The target was large ribosomal subunit protein eL22 from Hexamitinae, or possibly one domain of it.

Target sequence: MSKTLKSNFVVDFSAVVSELQVNVNQFVEYLNGKFRVNNRLGRTAQNLQTSINGNLLTLKSETYEFPKSYVRFLVKKFLATANNAAYRDAFRVVAHPKDKNTYVVKADVYNNEEEDKE

Starting binder sequence: SALEEIINKARQFLTLPEYKAYVKGVVSKVELRELIKRTRNRRIARKLRRVRREMKRTLQAPSLEEARRKMKRVIRKLEEVLEEIRRLQ

Co-folded model of the target and the binder:
């Protein structure tokens, strides 16, 4: 039947939501404007199902297969946009150690940002 | 002031659960970089840069316990710079 998913991901924002001025609803609104299907905007409603449970966002599609790297890209871009470009490299999105298809947004302490010499 | 807010976030690193603590640590480090860029007094900016490098190393410590111990020293140094700024005004 048409119940087979081509894409199914969960993104866990728990570490960043209460500590930054962002929330999961803002990311869903961001996706509506930025998510591309076959490199084209404006097709999110027909191809991407989103559901929110607390600080977890589930992304599903029955019609469009997209890679986890695209999810990671959009999350990082959203966090940079919502909090100033200065935070572009402050966070990373990593696979959850136990839950398949779950990705966790966390601080990136090993980010080597460019620095002026003393 | 911006430096007071940065110090407050660094203090929250000492008390929040680990996964949230590192978010506050990284945010405070980024905000300190932005503050340094707009700091006109060269001596103050230089001091802030040295402390920020220490903060970076602190967040990379092998354990949360070690990172918190080092962060207390970072906070003390930031507070010293804050007092110096206040005396200049």
């Amino acid at each position: 039947m048409s119940k087979t998913l081509k894409s199914n991901f969960v993104v866990d924002f728990s570490a960043v939501v209460s500590e930054l001025q962002v929330n999961v609803n803002q990311f869903v609104e961001y996706l509506n404007g930025k998510f591309r299907v076959n490199n084209r905007l404006g097709r999110t409603a027909q191809n991407l199902q989103t559901s929110i449970n607390g600080n977890l966002l589930t992304l599903k599609s029955e019609t469009y297969e997209f890679p986890k790297s695209y999810v990671r890209f959009l999350v990082k871009k959203f966090l940079a946009t919502a909090n100033n470009a200065a935070y572009r490299d402050a966070f990373r999105v990593v696979a959850h150690p136990k839950d398949k298809n779950t990705y966790v947004v966390k601080a990136d302490v090993y980010n080597n940002e460019e620095e002026d010499k003393e | 002031s911006a430096l007071e807010e940065i110090i407050n976030k660094a203090r929250q690193f000492l008390t929040l659960p680990e996964y949230k603590a590192y978010v506050k640590g990284v945010v405070s480090k980024v905000e300190l970089r932005e503050l340094i860029k707009r700091t006109r007094n060269r001596r103050i900016a230089r001091k802030l840069r040295r402390v920020r490098r220490e903060m970076k190393r602190t967040l990379q410590a092998p354990s949360l316990e070690e990172a918190r111990r080092k962060m207390k020293r970072v906070i003390r140094k930031l507070e010293e710079v804050l007092e110096e700024i206040r005396r200049l005004q």

All structures and binding outcomes reported here were computed, and none was measured.

## Mutant 1

With p.Lys20Glu, p.Arg33Met and p.Lys56Phe on the binder, predicted binding rose above that of the starting design. In helix 2, Glu20 rested against target Ala15 and Glu19, while Met33 stayed beside target Glu113 but gave up the arginine's salt bridge and its hydrogen bond to the target Ala86 backbone. In helix 3, Phe56 replaced a marginal contact with packing against target Tyr110 and Asn112. This added ring contact may have helped, although no mutation was isolated. The mutant became the template for further changes.

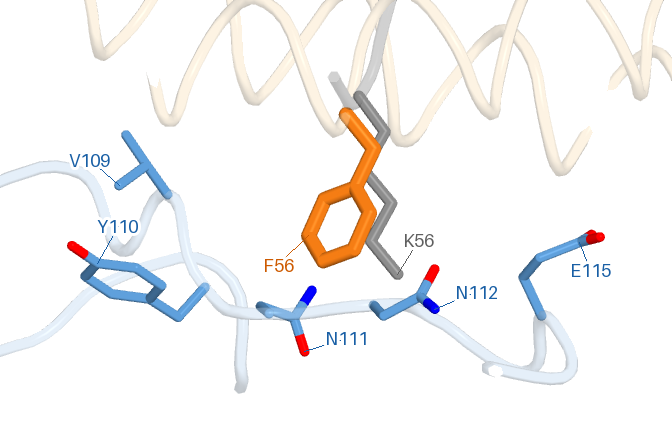
The p.Lys56Phe site beside target Tyr110 and Asn112, with the old side chain gray, the new one orange and target residues blue. The close-ups each come from a single predicted structure, whose polar contacts are dashed; the text follows the consensus of the predictions, so the two can differ.

## Mutant 2

When the binder carried p.Lys24Gln, p.Glu31Asn, p.Phe56Leu and p.Gln60Met, its predicted affinity fell sharply, and it could not be placed reliably. In the template, helix 2 had paired Lys24 with target Glu19 and hydrogen-bonded Glu31 to target Tyr87, while Phe56 and Gln60 of helix 3 lay against target Tyr110. Losing those charges and the ring together may have weakened both helices' hold.

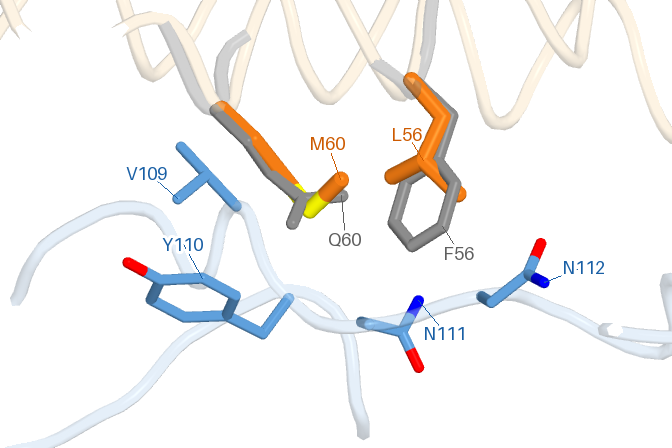
The p.Gln60Met and p.Phe56Leu sites near target Val109 to Asn112, overlaid on the template's pose.

## Mutant 3

Against the template, p.Tyr19Asp, p.Lys24His and p.Val26Leu likely lost on binding by a wide margin. All lay in helix 2. Asp19 traded packing with target Ala15 and Val104 for a salt bridge to target Lys106. His24 reduced the salt bridge with target Glu19 to a hydrogen bond, and Leu26 reached target Phe91 but left Val109. Weaker charge pairing and altered hydrophobic fit may have outweighed the gains.

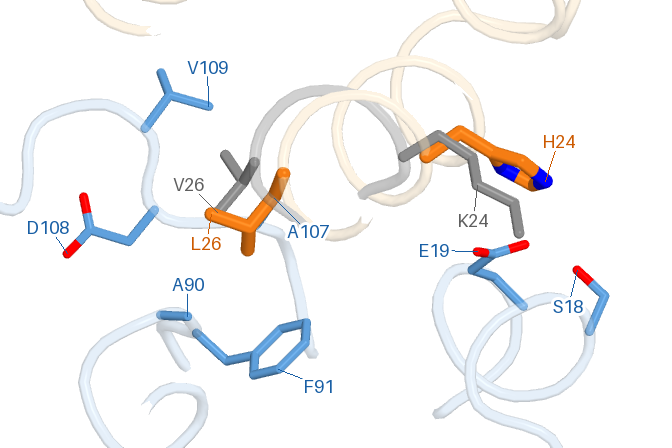
The p.Val26Leu and p.Lys24His sites with target Glu19, Ala90, Phe91, Ala107 and Val109.

## Mutant 4

Introducing p.Leu16Lys, p.Tyr22Leu, p.Lys24Gln and p.Leu59Gly sent predicted binding far below the template's, leaving no dependable pose. Loop residue Leu16 had only grazed the target, but Tyr22 (helix 2) and Leu59 (helix 3) had both covered target Val109. Smaller side chains may have exposed that valine, and glycine also tends to destabilize helices. Gln24 again lacked the charge to pair with target Glu19.

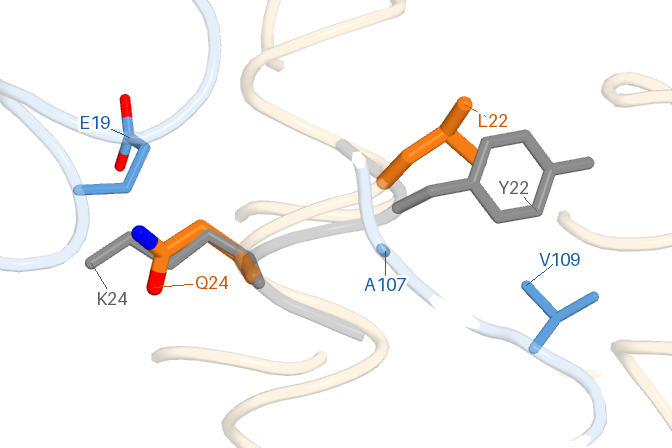
The p.Tyr22Leu and p.Lys24Gln sites near target Glu19, Ala107 and Val109, overlaid on the template's pose.

## Mutant 5

A binder bearing p.Leu16Ala, p.Tyr19Glu and p.Arg52Tyr was expected to have lower affinity than the template. Ala16 made no lasting contact, and binder Glu19 formed a salt bridge with target Lys106. In helix 3, Tyr52 lost the arginine's hydrogen bond to target Asn112 and salt bridge to Glu113. Binder Lys29 and Met33 also let go of Glu113, suggesting a looser hold on this acidic loop.

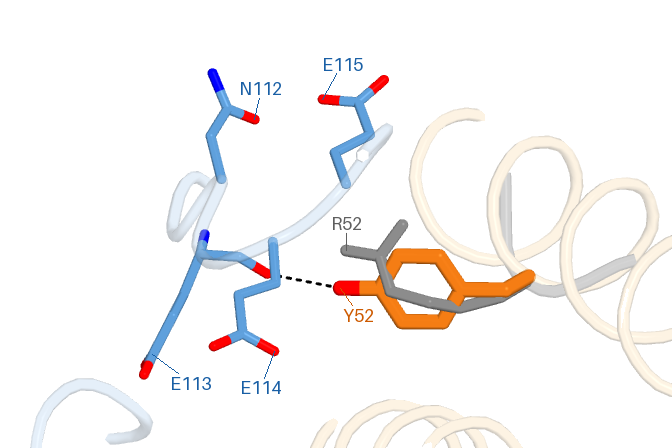
The p.Arg52Tyr site beside target Asn112 to Glu115.

## Mutant 6

Compared with the template, p.Leu16Tyr, p.Tyr19Glu, p.Glu31Asp and p.Val51Ile likely won on binding. Binder Glu19 again paired with target Lys106, and Lys9 of helix 1 gained a salt bridge to target Glu19. The shorter Asp31 kept the hydrogen bond to target Tyr87 and also nestled against it. Neither Tyr16 nor Ile51 (helix 3) touched the target steadily.

Mutant 5 had shared p.Tyr19Glu, so that mutation alone did not ensure a gain. Retaining Arg52 or adding Asp31 may have made the difference. All four mutations were carried into the new template.

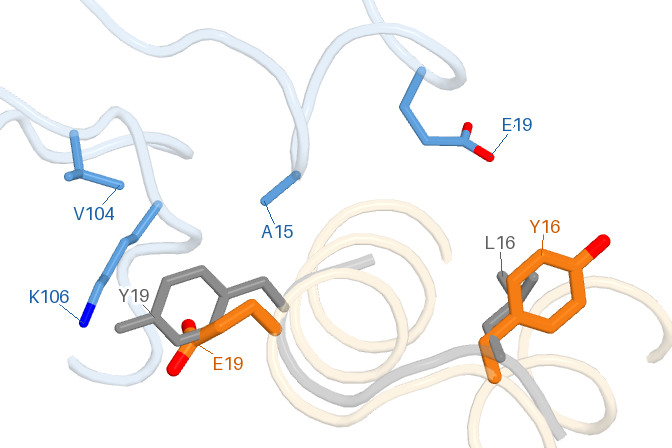
The p.Tyr19Glu and p.Leu16Tyr sites with target Ala15, Glu19, Val104 and Lys106.

## Mutant 7

With p.Lys9Arg, p.Val26Ile, p.Lys29Arg and p.Gln60Met, modelled binding dropped below the new template's. Arg9 and Arg29 (helix 2) preserved the salt bridges to target Glu19 and Glu113, respectively, and Met60 stayed against target Tyr110. Ile26, however, touched target Asp108 instead of Val109, and binder Tyr22 also lost Val109. As with leucine, a larger residue at position 26 may have disturbed a close fit.

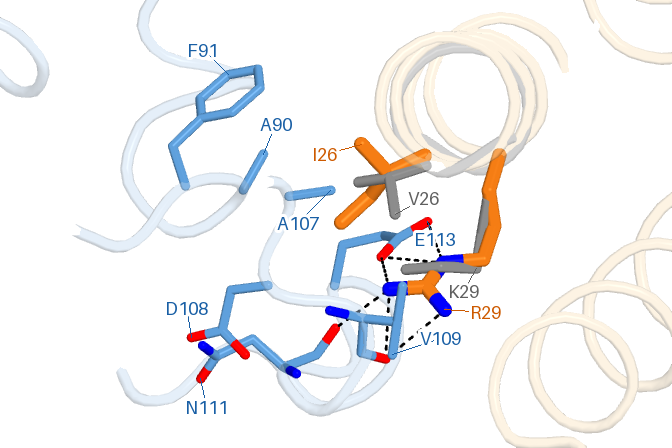
The p.Val26Ile and p.Lys29Arg sites with target Ala90, Ala107 to Val109, Asn111 and Glu113.

## Mutant 8

Once the binder carried p.Tyr22Glu, p.Met33Glu, p.Glu34Gln and p.Arg52Gln, its computed affinity fell steeply and it docked differently. Glu22 left target Val109 for Arg40, Glu33 left target Glu113 and Glu114 for Ser69 and Arg72, and Gln34 lost target Ala86. Gln52 hydrogen-bonded to target Ser69. Adding acids while removing an arginine probably made the binder a poor match for the acidic loop.

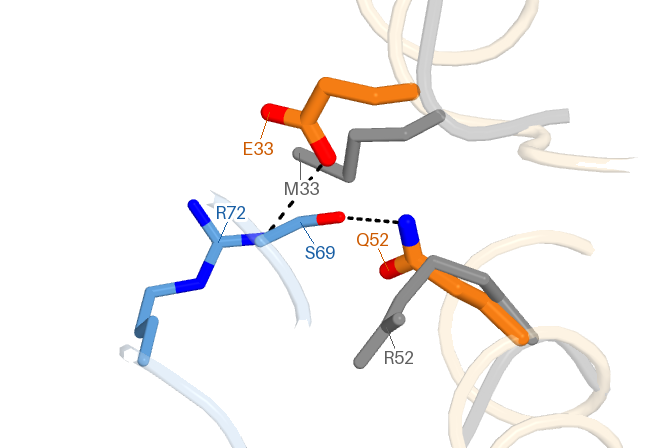
The p.Arg52Gln and p.Met33Glu sites near target Ser69 and Arg72, with the template overlaid on the new pose.

## Mutant 9

Relative to the template, p.Met33Gln, p.Lys37Val, p.Arg49Phe and p.Arg53Leu likely lost heavily, and no credible complex emerged. Met33 had lain along target Glu113 and Glu114, and Arg53 (helix 3) had formed a salt bridge with Glu114. Lys37 (helix 2) and Arg49 (helix 3) had made little contact, but removing so much positive charge may have weakened attraction to the target's acidic tail.

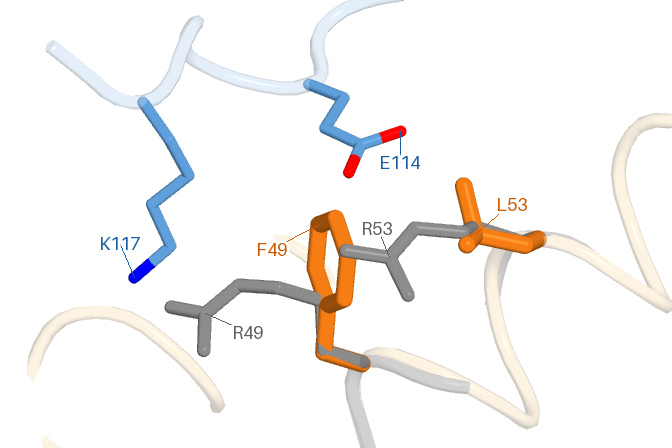
The p.Arg49Phe and p.Arg53Leu sites near target Glu114 and Lys117, overlaid on the template's pose.

## Mutant 10

The set p.Lys9Tyr, p.Lys24His, p.Arg53Glu and p.Gln60Leu greatly reduced predicted binding and left the binder's placement uncertain. It removed the lysines paired with target Glu19, put an acid where Arg53 had met target Glu114, and changed a neighbor of target Tyr110. Poorer charge matching at both ends of the interface was a plausible cause.

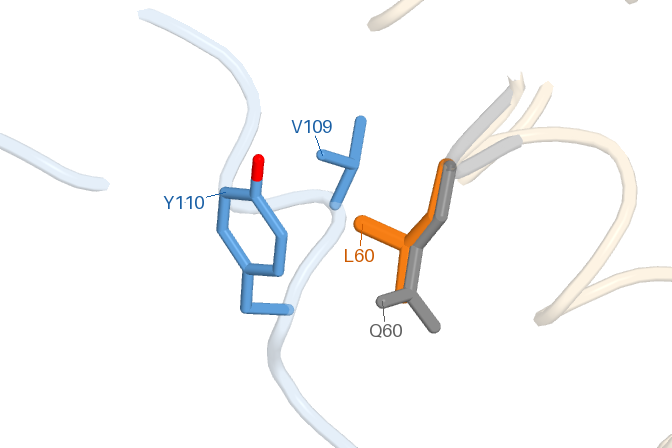
The p.Gln60Leu site beside target Val109 and Tyr110, overlaid on the template's pose.

## Mutant 11

When helix 2 carried p.Glu19Ala, p.Val23Phe, p.Lys24Arg and p.Val26Leu, expected affinity plunged, with no trustworthy pose. Val23 had fitted among target Ala15, Val16, Glu19 and Ala107, and Val26 among target Ala90, Ala107 and Val109. Larger side chains may have crowded this shared surface. Ala19 could no longer pair with target Lys106, whereas Arg24 conserved its charge.

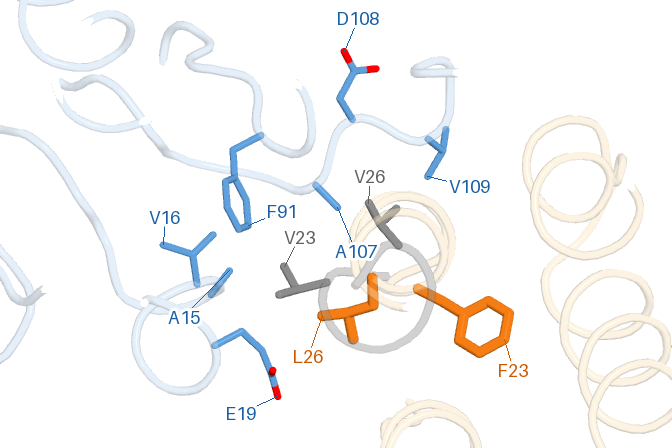
The p.Val23Phe and p.Val26Leu sites near target Ala15, Val16, Phe91, Ala107 and Val109, overlaid on the template's pose.

## Mutant 12

Against the template, p.Lys29Glu, p.Phe56Arg and p.Gln60Arg likely bound far more weakly. Glu29 lost the lysine's links to the target Asn111 backbone and to Glu113, which it would tend to repel. Arg56 lost the ring's packing with target Tyr110 and Asn112. Arg60 reached the target Asp108 backbone and Val109, apparently without compensating, and central contacts of binder Val23, Lys24 and Val26 were also lost.

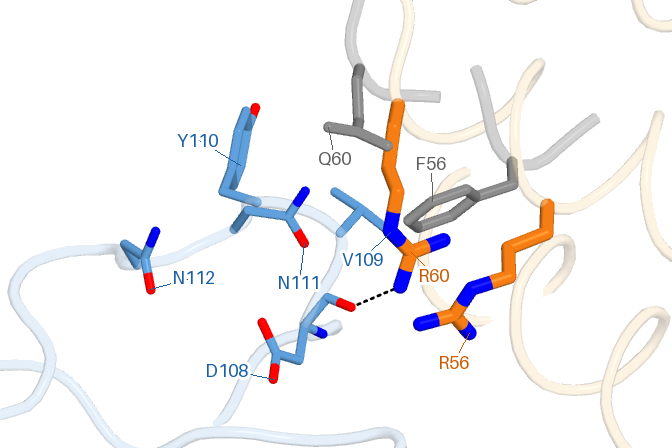
The p.Gln60Arg and p.Phe56Arg sites with target Asp108 to Asn112.

## Mutant 13

With p.Asp31His, p.Lys37Arg and p.Phe56Tyr on the binder, predicted binding went down. His31 retained the contacts with target Tyr87, Arg37 reached the target Glu114 backbone and Asp116, and Tyr56 kept the ring's packing while adding a hydrogen bond to the target Tyr110 backbone. Binder Arg53 lost its salt bridge to Glu114, but the contacts did not clearly explain the decline.

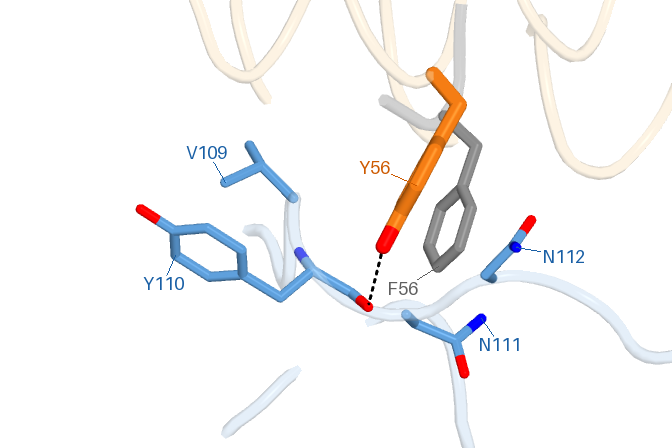
The p.Phe56Tyr site beside target Val109 to Asn112.

## Mutant 14

A binder with p.Val27Arg, p.Lys29Tyr, p.Val30Phe and p.Gln60Ile was expected to have much lower affinity, and its position was unresolved. In helix 2, Val27 and Val30 had both touched target Tyr87, where bulkier replacements may not have fitted. Tyr29 could not keep the salt bridge to target Glu113, and Ile60 placed a branched side chain where glutamine had met target Tyr110.

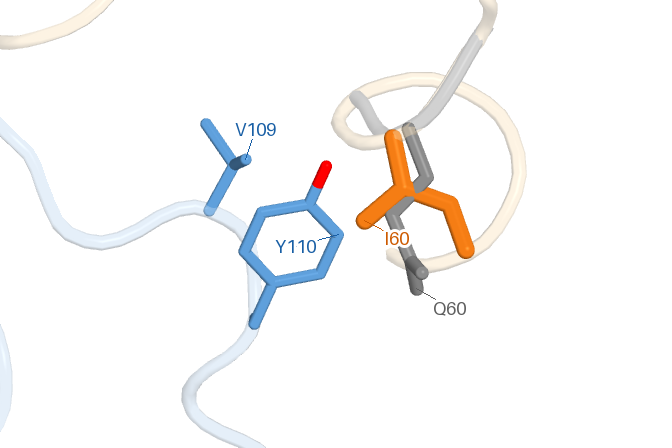
The p.Gln60Ile site beside target Val109 and Tyr110, overlaid on the template's pose.

## Mutant 15

Compared with the template, p.Asp31Arg, p.Met33Arg, p.Phe56Arg and p.Gln60Arg likely lost on binding. Arg31 kept only the hydrogen bond to target Tyr87, and Arg33 left the acidic loop for the target Ala86 backbone. Arg56 shifted from target Tyr110 and Asn112 to Glu115, with which Arg60 formed a salt bridge. Binder Tyr22 and Lys29 lost their partners, suggesting that extra positive charge could not replace specific contacts.

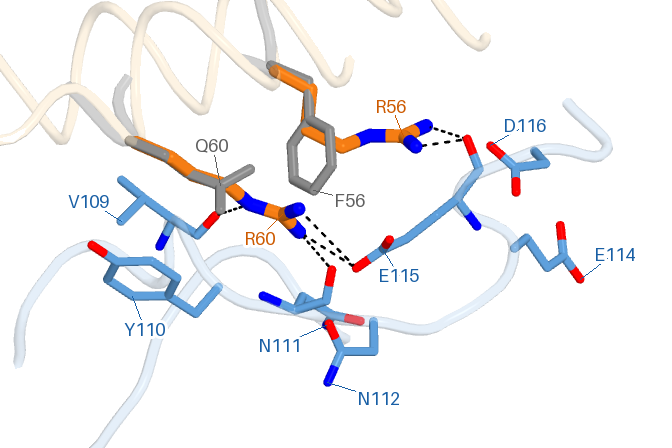
The p.Gln60Arg and p.Phe56Arg sites with target Val109 to Asn112 and Glu115.

## Mutant 16

Adding p.Lys37Arg, p.Arg52Lys and p.Gln60Met lowered modelled binding substantially and changed the pose. Arg37 made no stable contact, and Met60 moved from target Tyr110 to Phe73 and Lys77. Lys52 paired with target Asp116, whereas arginine had linked target Asn112, Glu113 and Glu114. Because charge was conserved, arginine's broad hydrogen-bonding group may have mattered, although it was not tested alone.

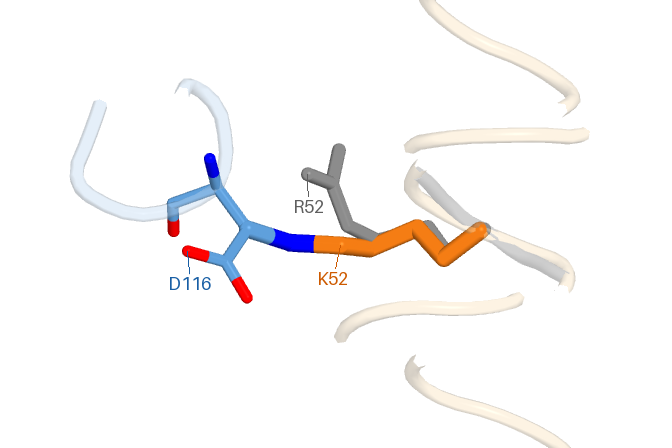
The p.Arg52Lys site near target Asp116, with the template overlaid on the new pose.

## Mutant 17

When the binder carried p.Val26Thr, p.Asp31Phe, p.Phe56Lys and p.Gln60Arg, its predicted affinity fell far below the template's. Thr26, valine-sized but polar, only skimmed target Ala90, Ala107 and Val109. Phe31 could not hydrogen-bond to target Tyr87, and Lys56 lost target Tyr110 and Asn112. Arg60 gained a hydrogen bond to the target Val109 backbone, but binder Val23 shed contacts, consistent with a loosened hydrophobic center.

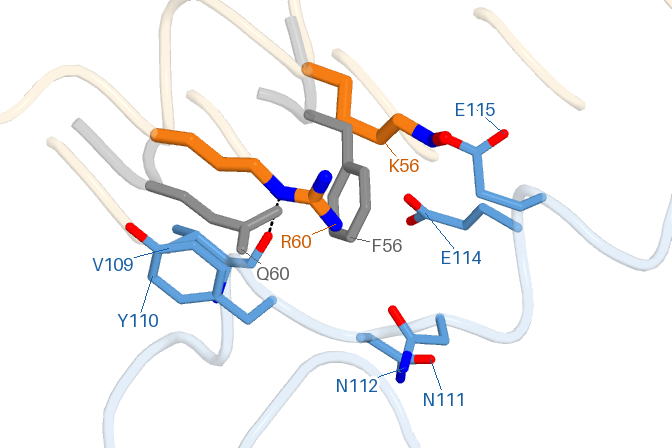
The p.Gln60Arg and p.Phe56Lys sites with target Val109 to Asn112 and Glu115.

## Mutant 18

Against the template, p.Lys9Arg, p.Val30Pro and p.Met33Phe likely lost by a large margin, yielding no convincing pose. Proline may have distorted helix 2 where Val30 had met target Ala86 and Tyr87. Phe33 put a rigid ring where flexible methionine had followed target Glu113 and Glu114. Arg9 seemed less suspect, having preserved its salt bridge in mutant 7.

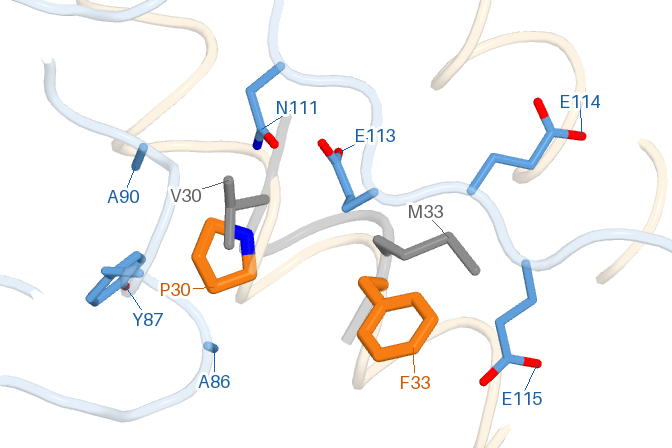
The p.Met33Phe and p.Val30Pro sites near target Ala86, Tyr87, Glu113 and Glu114, overlaid on the template's pose.

## Mutant 19

With p.Gln12Arg, p.Lys37Ser, p.Arg53Asn and p.Phe56Ser, computed binding was weaker than the template's. Positions 12 (helix 1) and 37 remained peripheral. Asn53 lost the salt bridge to target Glu114, and Ser56 no longer reached target Tyr110 or Asn112. Binder Met33 and Arg52 also lost contacts, suggesting a weaker grip on that loop.

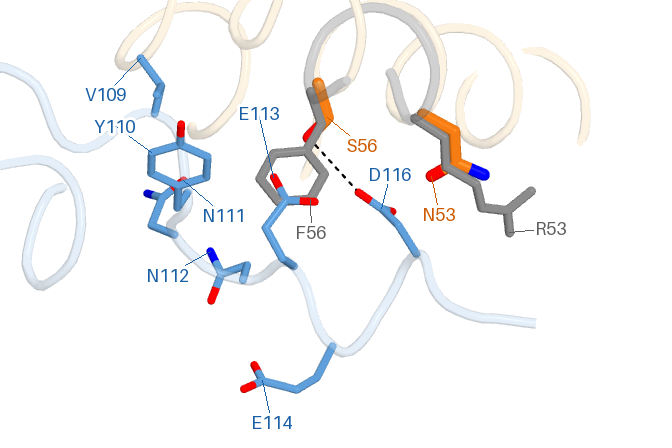
The p.Phe56Ser and p.Arg53Asn sites with target Tyr110, Asn112, Glu114 and Asp116.

## Final design and target preferences

Mutant 6 was the best design overall, with a confidently modelled interface and far better predicted binding than the start. It carried p.Leu16Tyr, p.Tyr19Glu, p.Lys20Glu, p.Glu31Asp, p.Arg33Met, p.Val51Ile and p.Lys56Phe.

Final binder sequence: SALEEIINKARQFLTYPEEEAYVKGVVSKVDLMELIKRTRNRRIARKLRRIRREMFRTLQAPSLEEARRKMKRVIRKLEEVLEEIRRLQ

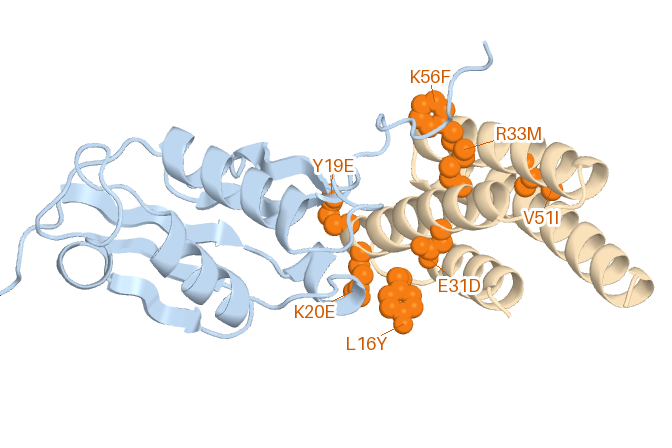
The final complex, with the target pale blue, the binder pale orange and side chains differing from the start as orange spheres.

Because mutations were always combined, preferences at single positions remained inferences. The predictions favored small hydrophobic residues at binder positions 23, 26, 27 and 30, against target Ala15, Val16, Ala86, Tyr87, Ala90 and Ala107. Around these, binder Tyr22 and Leu59 covered target Val109, Phe56 and Gln60 lay against target Tyr110, and Asp31 hydrogen-bonded to target Tyr87.

The predictions also favored matched charges at the edges: binder Lys9 and Lys24 for target Glu19, binder Glu19 for target Lys106, and binder Lys29, Arg52 and Arg53 for target Glu113 and Glu114, with flexible Met33 alongside. They disfavored bulky, polar or helix-breaking replacements for the central valines, loss of the Phe56 ring or the Arg52 side chain, and acids facing the target's acidic loop.